Mutating a minibinder against a Pseudonocardiaceae 3D domain-containing protein

The target was a 3D domain-containing protein from Pseudonocardiaceae.

Target sequence: MPNAVGTITFYAAEDNDPPGSREIAFPEVLHGRAGGTGTFADPLTFAAADGVFAPGTRIYVPDVKRYFILEDTCATCSGSHIDLWVGPATDSAVLDCEDALTHDDARPYEVAPPPTLPVTPGDLYRSGTCFKP

Starting binder sequence: DEELLEILGFDESDLPENGMAVELSKNPNEILEKLKEKYEVEEGKNKDIYSFKAGNYTVYIFKLESDGKWYLEIYEEQ

Backbone model:
Amino acid sequence: MPNAVGTITFYAAEDNDPPGSREIAFPEVLHGRAGGTGTFADPLTFAAADGVFAPGTRIYVPDVKRYFILEDTCATCSGSHIDLWVGPATDSAVLDCEDALTHDDARPYEVAPPPTLPVTPGDLYRSGTCFKP
Amino acid sequence: DEELLEILGFDESDLPENGMAVELSKNPNEILEKLKEKYEVEEGKNKDIYSFKAGNYTVYIFKLESDGKWYLEIYEEQ
Repeated sequence: MPNAVGTITFYAAEDNDPPGSREIAFPEVLHGRAGGTGTFADPLTFAAADGVFAPGTRIYVPDVKRYFILEDTCATCSGSHIDLWVGPATDSAVLDCEDALTHDDARPYEVAPPPTLPVTPGDLYRSGTCFKP
Repeated sequence: DEELLEILGFDESDLPENGMAVELSKNPNEILEKLKEKYEVEEGKNKDIYSFKAGNYTVYIFKLESDGKWYLEIYEEQ
């Protein structure tokens, strides 16, 4: 049951510096680099403002039916703003997918979620196909 | 695959959807020895998660600290 509300944005390797980078702030947590499948045991990387979540914090985001784990920092984020990894794509169409997934208002999510929630596993964007809720 | 289901205590019709976790009723200690005989089981640092490959599937067995229960998750690579 959601217990947090915040701005939800998305990023891919195309958005990083340098573009294509999968480097994360806390490589010791799980993946070493941005990754995951979105399941409870293998959650996708997410980023947030430094110090807001402990590294390794797991969340569930109903909008995209996937689990995420805190492995990265987001310099432009504050408070409950979460930045969700969509995949390693570097083509410009990934940016259109990020825009399509992003809501204008704050969205609900669940910190420390149970493992039995519905999951649509895999990258949010892959080979021109964007997840459609 | 049939041997894996017997070890885990599942019928083929009871398998969870891809990537969804279900509660494991068996004690992991009871089944882990049998799994290690057949699979290369990786153990997490705190002994709260185990994983292995079974064909095209990755199998996770993990403990949720908040309820003390063990769960099974099976993921098939896309």

All structures and outcomes were computed rather than measured, with each mutant judged by how a predictive model scored its interface.

The first mutant, N56D+Y75V, was superior to the starting design by the score and became the running best. Tyr75, on the binder's third strand, had rested against target Thr37 and Pro121. The smaller valine kept Pro121 and exchanged Thr37 for Thr39, while binder Leu64 gained target Phe40 and binder Met20 lost target Pro118. Loop position 56 made no lasting contact as either residue. A compact, branched side chain may have let the strand sit better, although the two mutations were not separated.

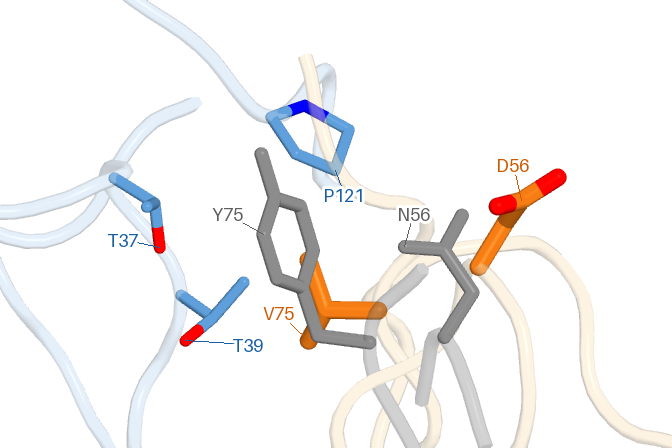
Y75V and N56D with target Thr37, Thr39 and Pro121; in the close-ups, old side chains are gray, new ones orange and target residues blue. Dashes in these pictures mark polar contacts in a single prediction; the text counts only contacts that most of the models share.

M20L+A21L was predicted to be severely damaging and was discarded. In this binder loop, Ala21 had lain against target Pro115, and Met20 had only grazed target Thr116 and Leu117. The mutant could not be placed reliably on the target, so its contacts were unknown. One possibility is that leucine was too bulky for the space beside Pro115.

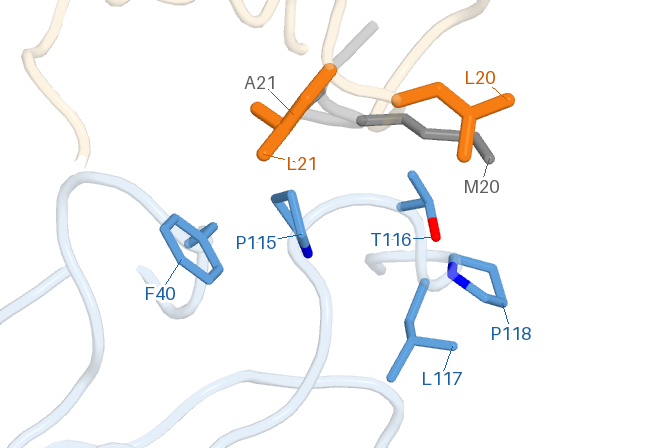
A21L and M20L with target Phe40 and Pro115 to Pro118.

G9N+A21S left predicted affinity essentially unchanged, and the running best stood. Ser21 preserved the contact with target Pro115 and added a hydrogen bond to its backbone, while loop position 9 stayed out of the interface. Binder Met20 and Lys45 gained contacts, but binder Tyr71 lost target Thr116. A small polar residue evidently fitted at 21, though the extra bond brought no net benefit.

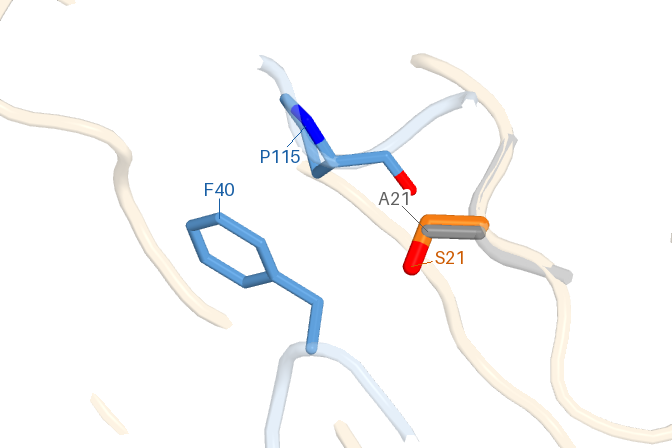
A21S with target Phe40 and Pro115.

With N46L+L64Y, predicted affinity rose, and both mutations were carried forward. Loop residue Asn46 had made no stable contact, whereas leucine reached target Leu30 and Ile69, joining a small hydrophobic patch. On the second strand, Tyr64 retained target Phe40 and Pro115 and added Pro114; aromatic faces pair well with proline rings. Binder Met20 also settled against target Leu117, Pro118 and Val119. Either mutation, or both, could have supplied the gain.

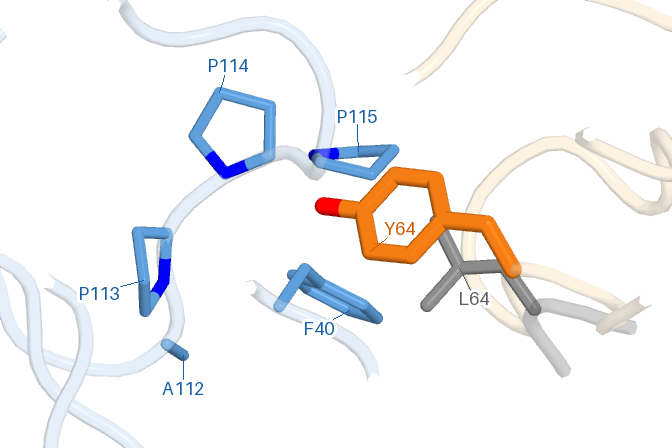
L64Y with target Phe40 and Ala112 to Pro115.

G19E+A21G+Q78N was far inferior to the running best and was rejected. In the binder's loop, Glu19 touched target Pro121, which glycine had only brushed, and Gly21 replaced packing against target Pro115 with a hydrogen bond between backbones. At the C terminus, Gln78 had contacted target Gly122 and hydrogen-bonded to Arg126, but the shorter asparagine scarcely reached that arginine. Binder Glu73 also lost its hydrogen bond to target Thr39. These losses may have outweighed the new contacts.

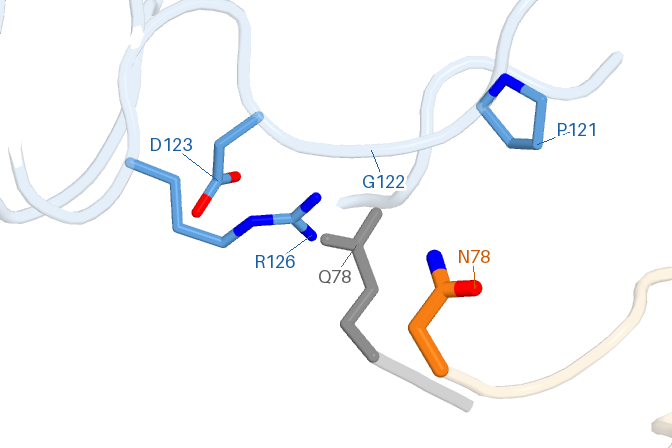
Q78N with target Pro121, Gly122, Asp123 and Arg126.

For A21R+K45E+E73D, predicted affinity fell sharply, and none of the three was kept. No dependable complex emerged, leaving only the old contacts as a guide. Glu73, on the third strand, had hydrogen-bonded to target Thr39 and to the backbone of Phe40 and Ala41, a network that the shorter aspartate might not span. Arginine could also have crowded target Pro115, and the charge reversal at 45 altered a residue lying against target Leu30.

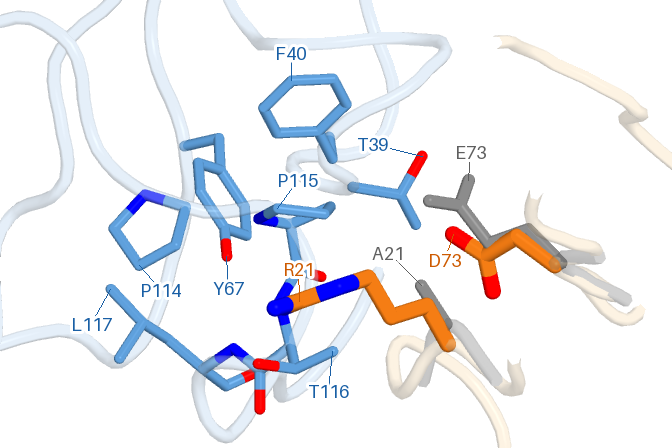
E73D and A21R, laid onto the earlier design's pose, with target Thr39, Phe40 and Pro114 to Leu117.

V75E+Q78N was inferior by the score and was set aside. Val75 had made a simple packing contact with target Thr39. Glutamate formed hydrogen bonds to both Thr37 and Thr39, but brought its negative charge close to target Asp42. Asn78 again lost the hydrogen bond to target Arg126. Charge repulsion and the shortened terminal side chain were both plausible costs.

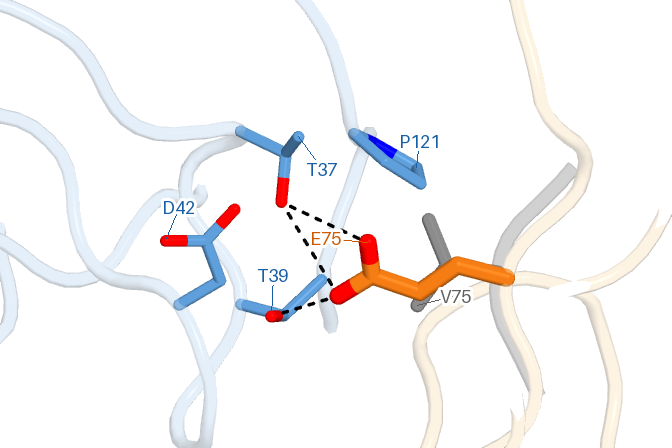
V75E with target Thr37, Thr39, Asp42 and Pro121.

K45R+F62L was predicted to be tolerated, with no clear gain, so it was not adopted. Arg45 stayed against target Leu30 and added a hydrogen bond to the backbone of Pro27. On the second strand, Phe62 had bridged target Phe40, Ala41 and Pro115, whereas leucine reached only the first two. A gain at one position may have offset a loss at the other, or both may have mattered little.

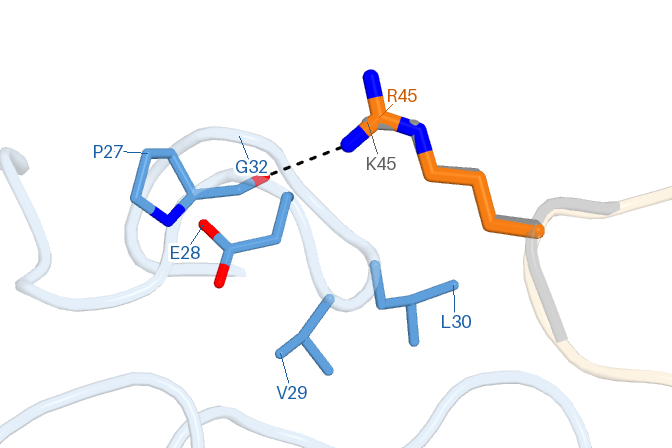
K45R with target Pro27 to Leu30 and Gly32.

G19I+K45F caused a large fall in predicted affinity and was dropped. Both new residues made more contact than the old: Ile19 met target Val119 and Pro121 and formed a backbone hydrogen bond with Val119, while Phe45 spread across target Glu28, Val29 and Leu30. Their neighbors gave ground, however. Binder Met20 lost target Leu117 and Val119, and binder Leu46 lost target Ile69. The added bulk may have displaced contacts that were worth more.

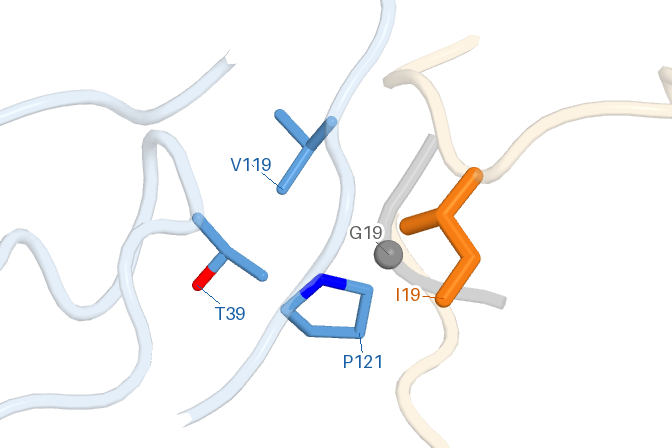
G19I with target Thr39, Val119 and Pro121.

K45Y+F62Y was predicted to be damaging, leaving the running best in place. Each tyrosine kept its predecessor's partners, target Leu30 for position 45 and target Phe40, Ala41 and Pro115 for position 62. Binder Leu46, however, came away from both Leu30 and Ile69. As with phenylalanine, a ring at 45 coincided with poorer packing at 46, suggesting that it interfered with the adjacent leucine.

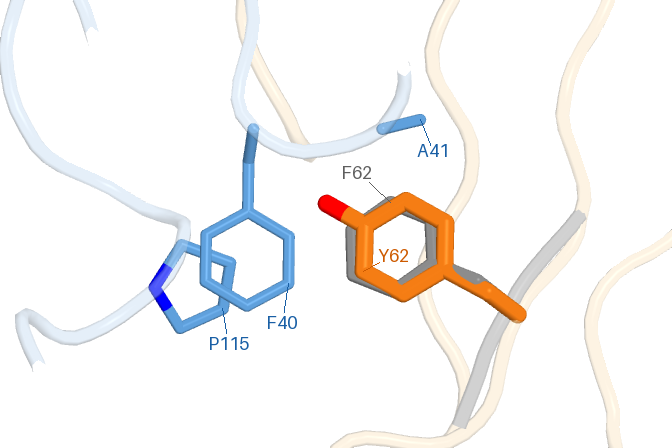
F62Y with target Phe40, Ala41 and Pro115.

Predicted affinity also fell with L46I+F62Q, which was not retained. Ile46 touched target Leu30 but missed Ile69, perhaps because its branch lies nearer the backbone than leucine's. Gln62 lost target Pro115 and set a polar amide against Phe40 and Ala41. Since Leu62 had lost the same proline in a tolerated mutant, that loss alone seemed an insufficient explanation; polarity at 62 or the poorer reach at 46 may have counted.

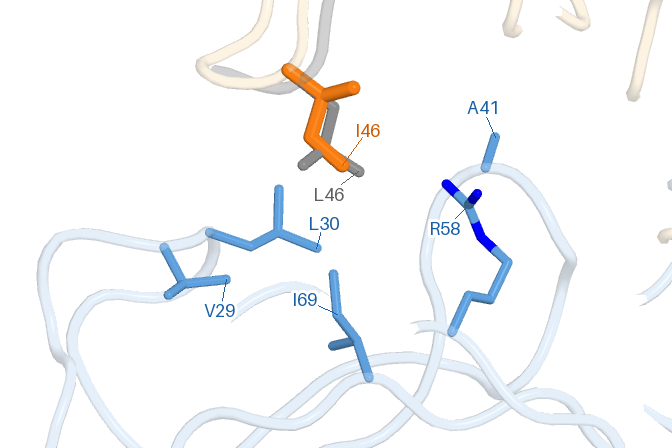
L46I with target Val29, Leu30, Ala41, Arg58 and Ile69.

Y60F+F62W+E73A scored below the running best and was rejected. On the second strand, Phe60 kept target Ala41 and added Asp42, while Trp62 retained all three partners of phenylalanine. Ala73, lacking a carboxylate, gave up the entire hydrogen-bond network with target Thr39, Phe40 and Ala41. This was the most conspicuous loss, although binder Ala21 and Tyr71 also lost target Pro115 and Thr116, respectively, possibly to accommodate the larger tryptophan.

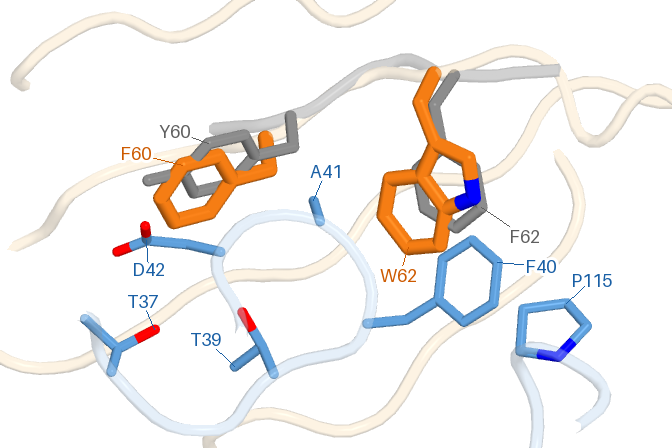
F62W and Y60F with target Thr37, Thr39 to Asp42 and Pro115.

G19K+F62Y was greatly inferior by the score and went no further. Lys19 merely skimmed target Thr116, Tyr62 kept the usual contacts, and binder Gln78 lost its hydrogen bond to target Arg126. These modest shifts did not explain so large a fall. Glutamate, isoleucine and lysine at 19 had now all accompanied severe losses, hinting that the loop needed glycine's small size or backbone freedom.

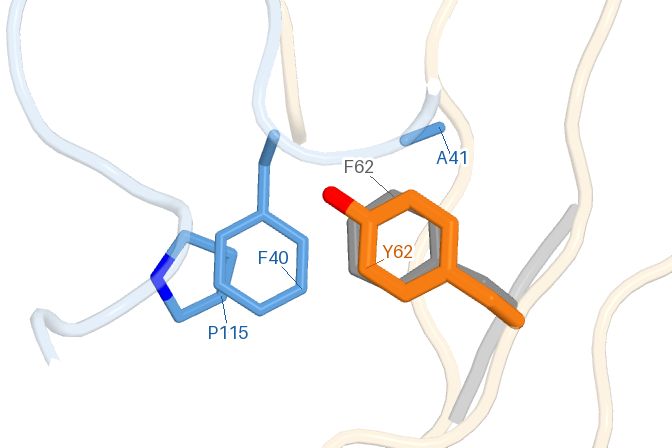
F62Y with target Phe40, Ala41 and Pro115.

M20E+V22A+K36R was predicted to be advantageous and became the running best. Met20 had lain along target Leu117, Pro118 and Val119. Glutamate gave up Leu117 but kept the other two and added a hydrogen bond to the Val119 backbone. Neither loop position 22 nor helix position 36 made lasting contact, before or after. The new bond was the most visible explanation, though indirect effects of the other mutations could not be excluded.

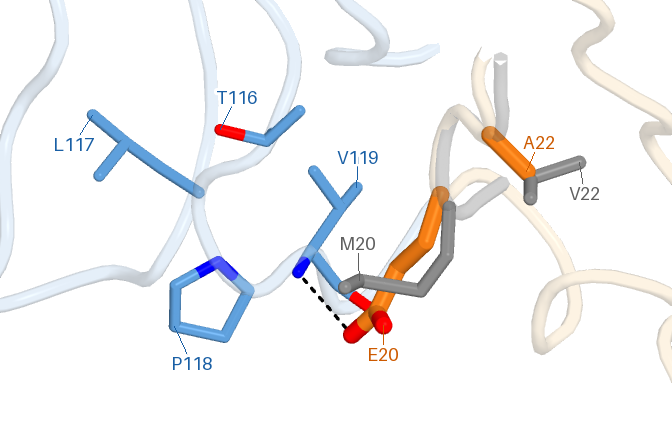
M20E and V22A with target Thr116 to Val119.

K26S+Y60R lowered predicted affinity and was discarded. Tyr60 had rested on target Ala41; arginine kept that contact and formed a salt bridge with target Asp42. Loop position 26 remained outside the interface. The contacts did not account for the decline, although exposed salt bridges often yield little because both charges are already well hydrated.

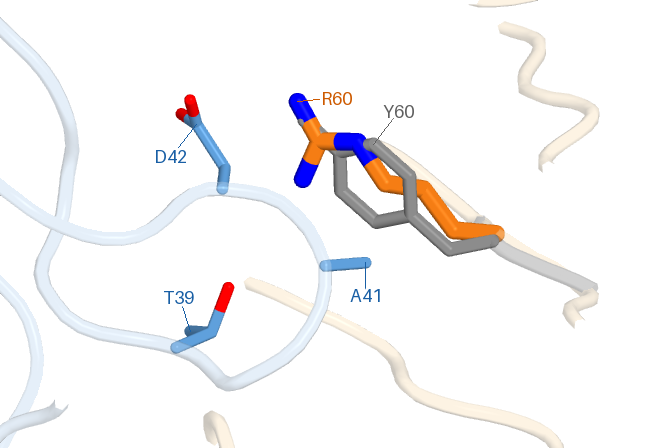
Y60R with target Thr39, Ala41 and Asp42.

P28A+Y60R scored about level with the running best and did not replace it. Arg60 again contacted target Ala41 and paired with Asp42, while position 28, in the binder's second helix, made no persistent contact. Arginine could therefore be accommodated in this combination, but without a net advantage.

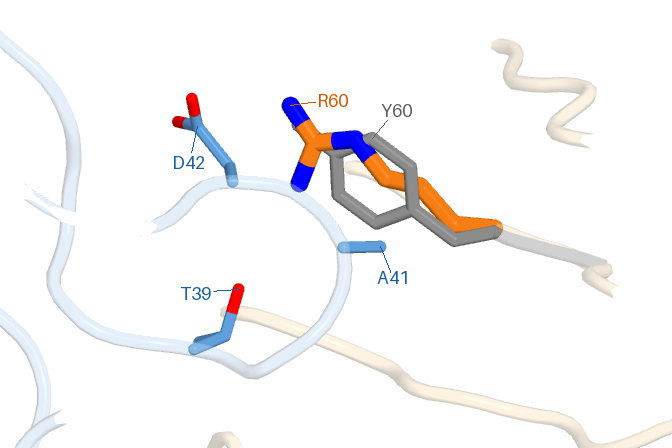
Y60R with target Thr39, Ala41 and Asp42.

D11E+Y60R was inferior to the running best and was not kept. The same salt bridge to target Asp42 appeared, and loop position 11 stayed clear of the target. Thus no Arg60 mutant improved on tyrosine, and their interface contacts did not explain the differences among them.

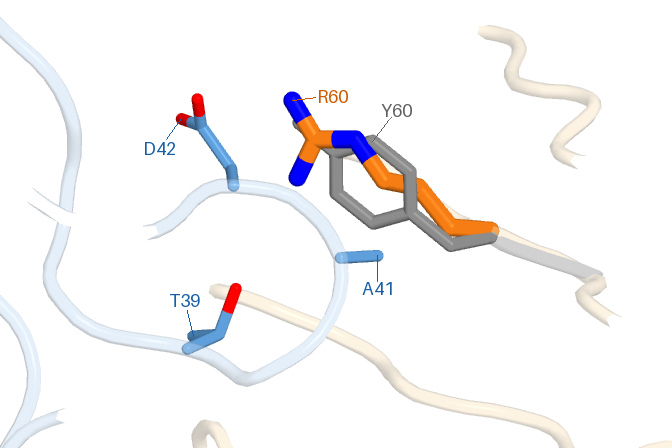
Y60R with target Thr39, Ala41 and Asp42.

With E20Q+A21E, predicted affinity dropped steeply, and the running best was retained. Gln20 preserved the hydrogen bond to the target Val119 backbone but lost its packing against Pro118 and Val119. Glu21 still touched target Pro115, placing a larger, charged group against a nonpolar ring. Binder Tyr71 and Val75 lost target Thr116 and Thr39, respectively. Crowding at 21 would fit the earlier leucine and arginine results, although Gln20 may have contributed.

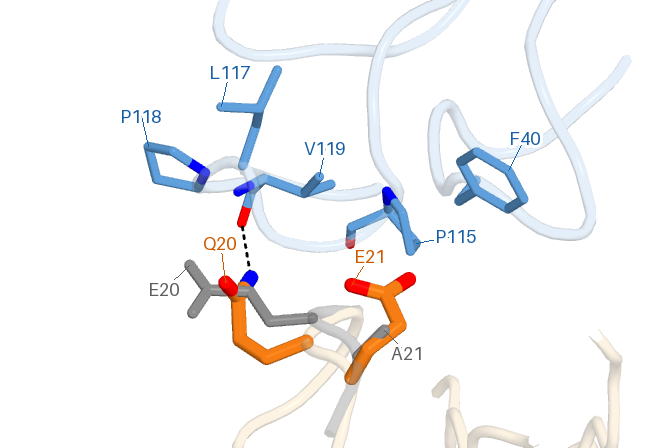
E20Q and A21E with target Phe40, Pro115 and Leu117 to Val119.

The best design overall was therefore the one produced by M20E+V22A+K36R, which also carried N46L, N56D, L64Y and Y75V. It was far superior to the starting design by the score, and its interface was predicted with confidence.

Final binder sequence: DEELLEILGFDESDLPENGEAAELSKNPNEILEKLREKYEVEEGKLKDIYSFKAGDYTVYIFKYESDGKWYLEIVEEQ

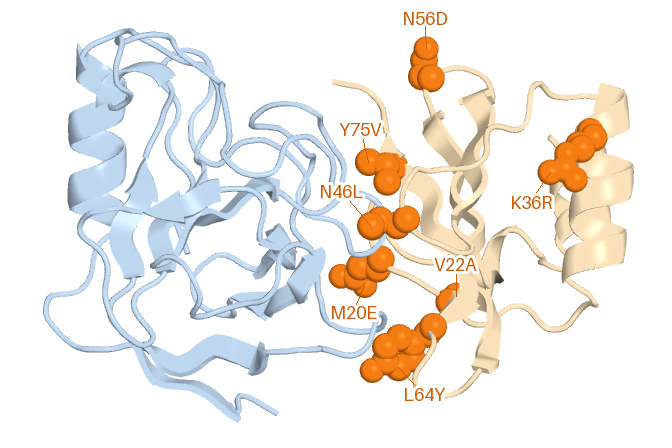
The whole final complex, with the target pale blue, the binder pale orange and side chains that differ from the start as orange spheres.

Because mutations were always combined, the preferences at single positions remain inferences. The predictions favor a binder that covers target Phe40, Ala41 and the Pro114 to Thr116 stretch with aromatic strand residues: Tyr60, Phe62, Tyr64 and Tyr71, with Ile49 also against Ala41. Leucine was tolerated at 62 alongside Arg45. Glu73 supplies the main hydrogen bonds, to target Thr39 and the backbone that follows it, with a compact Val75 nearby.

Around this core, the predictions favor leucine at 46 to reach target Leu30 and Ile69, lysine or arginine at 45, and glutamine at 78 to reach target Arg126. In the loop facing target Pro115 to Pro121, they favor glycine at 19, glutamate at 20, and alanine or serine at 21.

They disfavor any side chain at 19, a large one or glycine at 21, aromatic rings at 45, polar groups at 62, shorter residues at 73 or 78, and a negative charge at 75 near target Asp42. A salt bridge from position 60 to Asp42 offered no predicted benefit, and added contacts were generally of little value when existing packing was lost in exchange.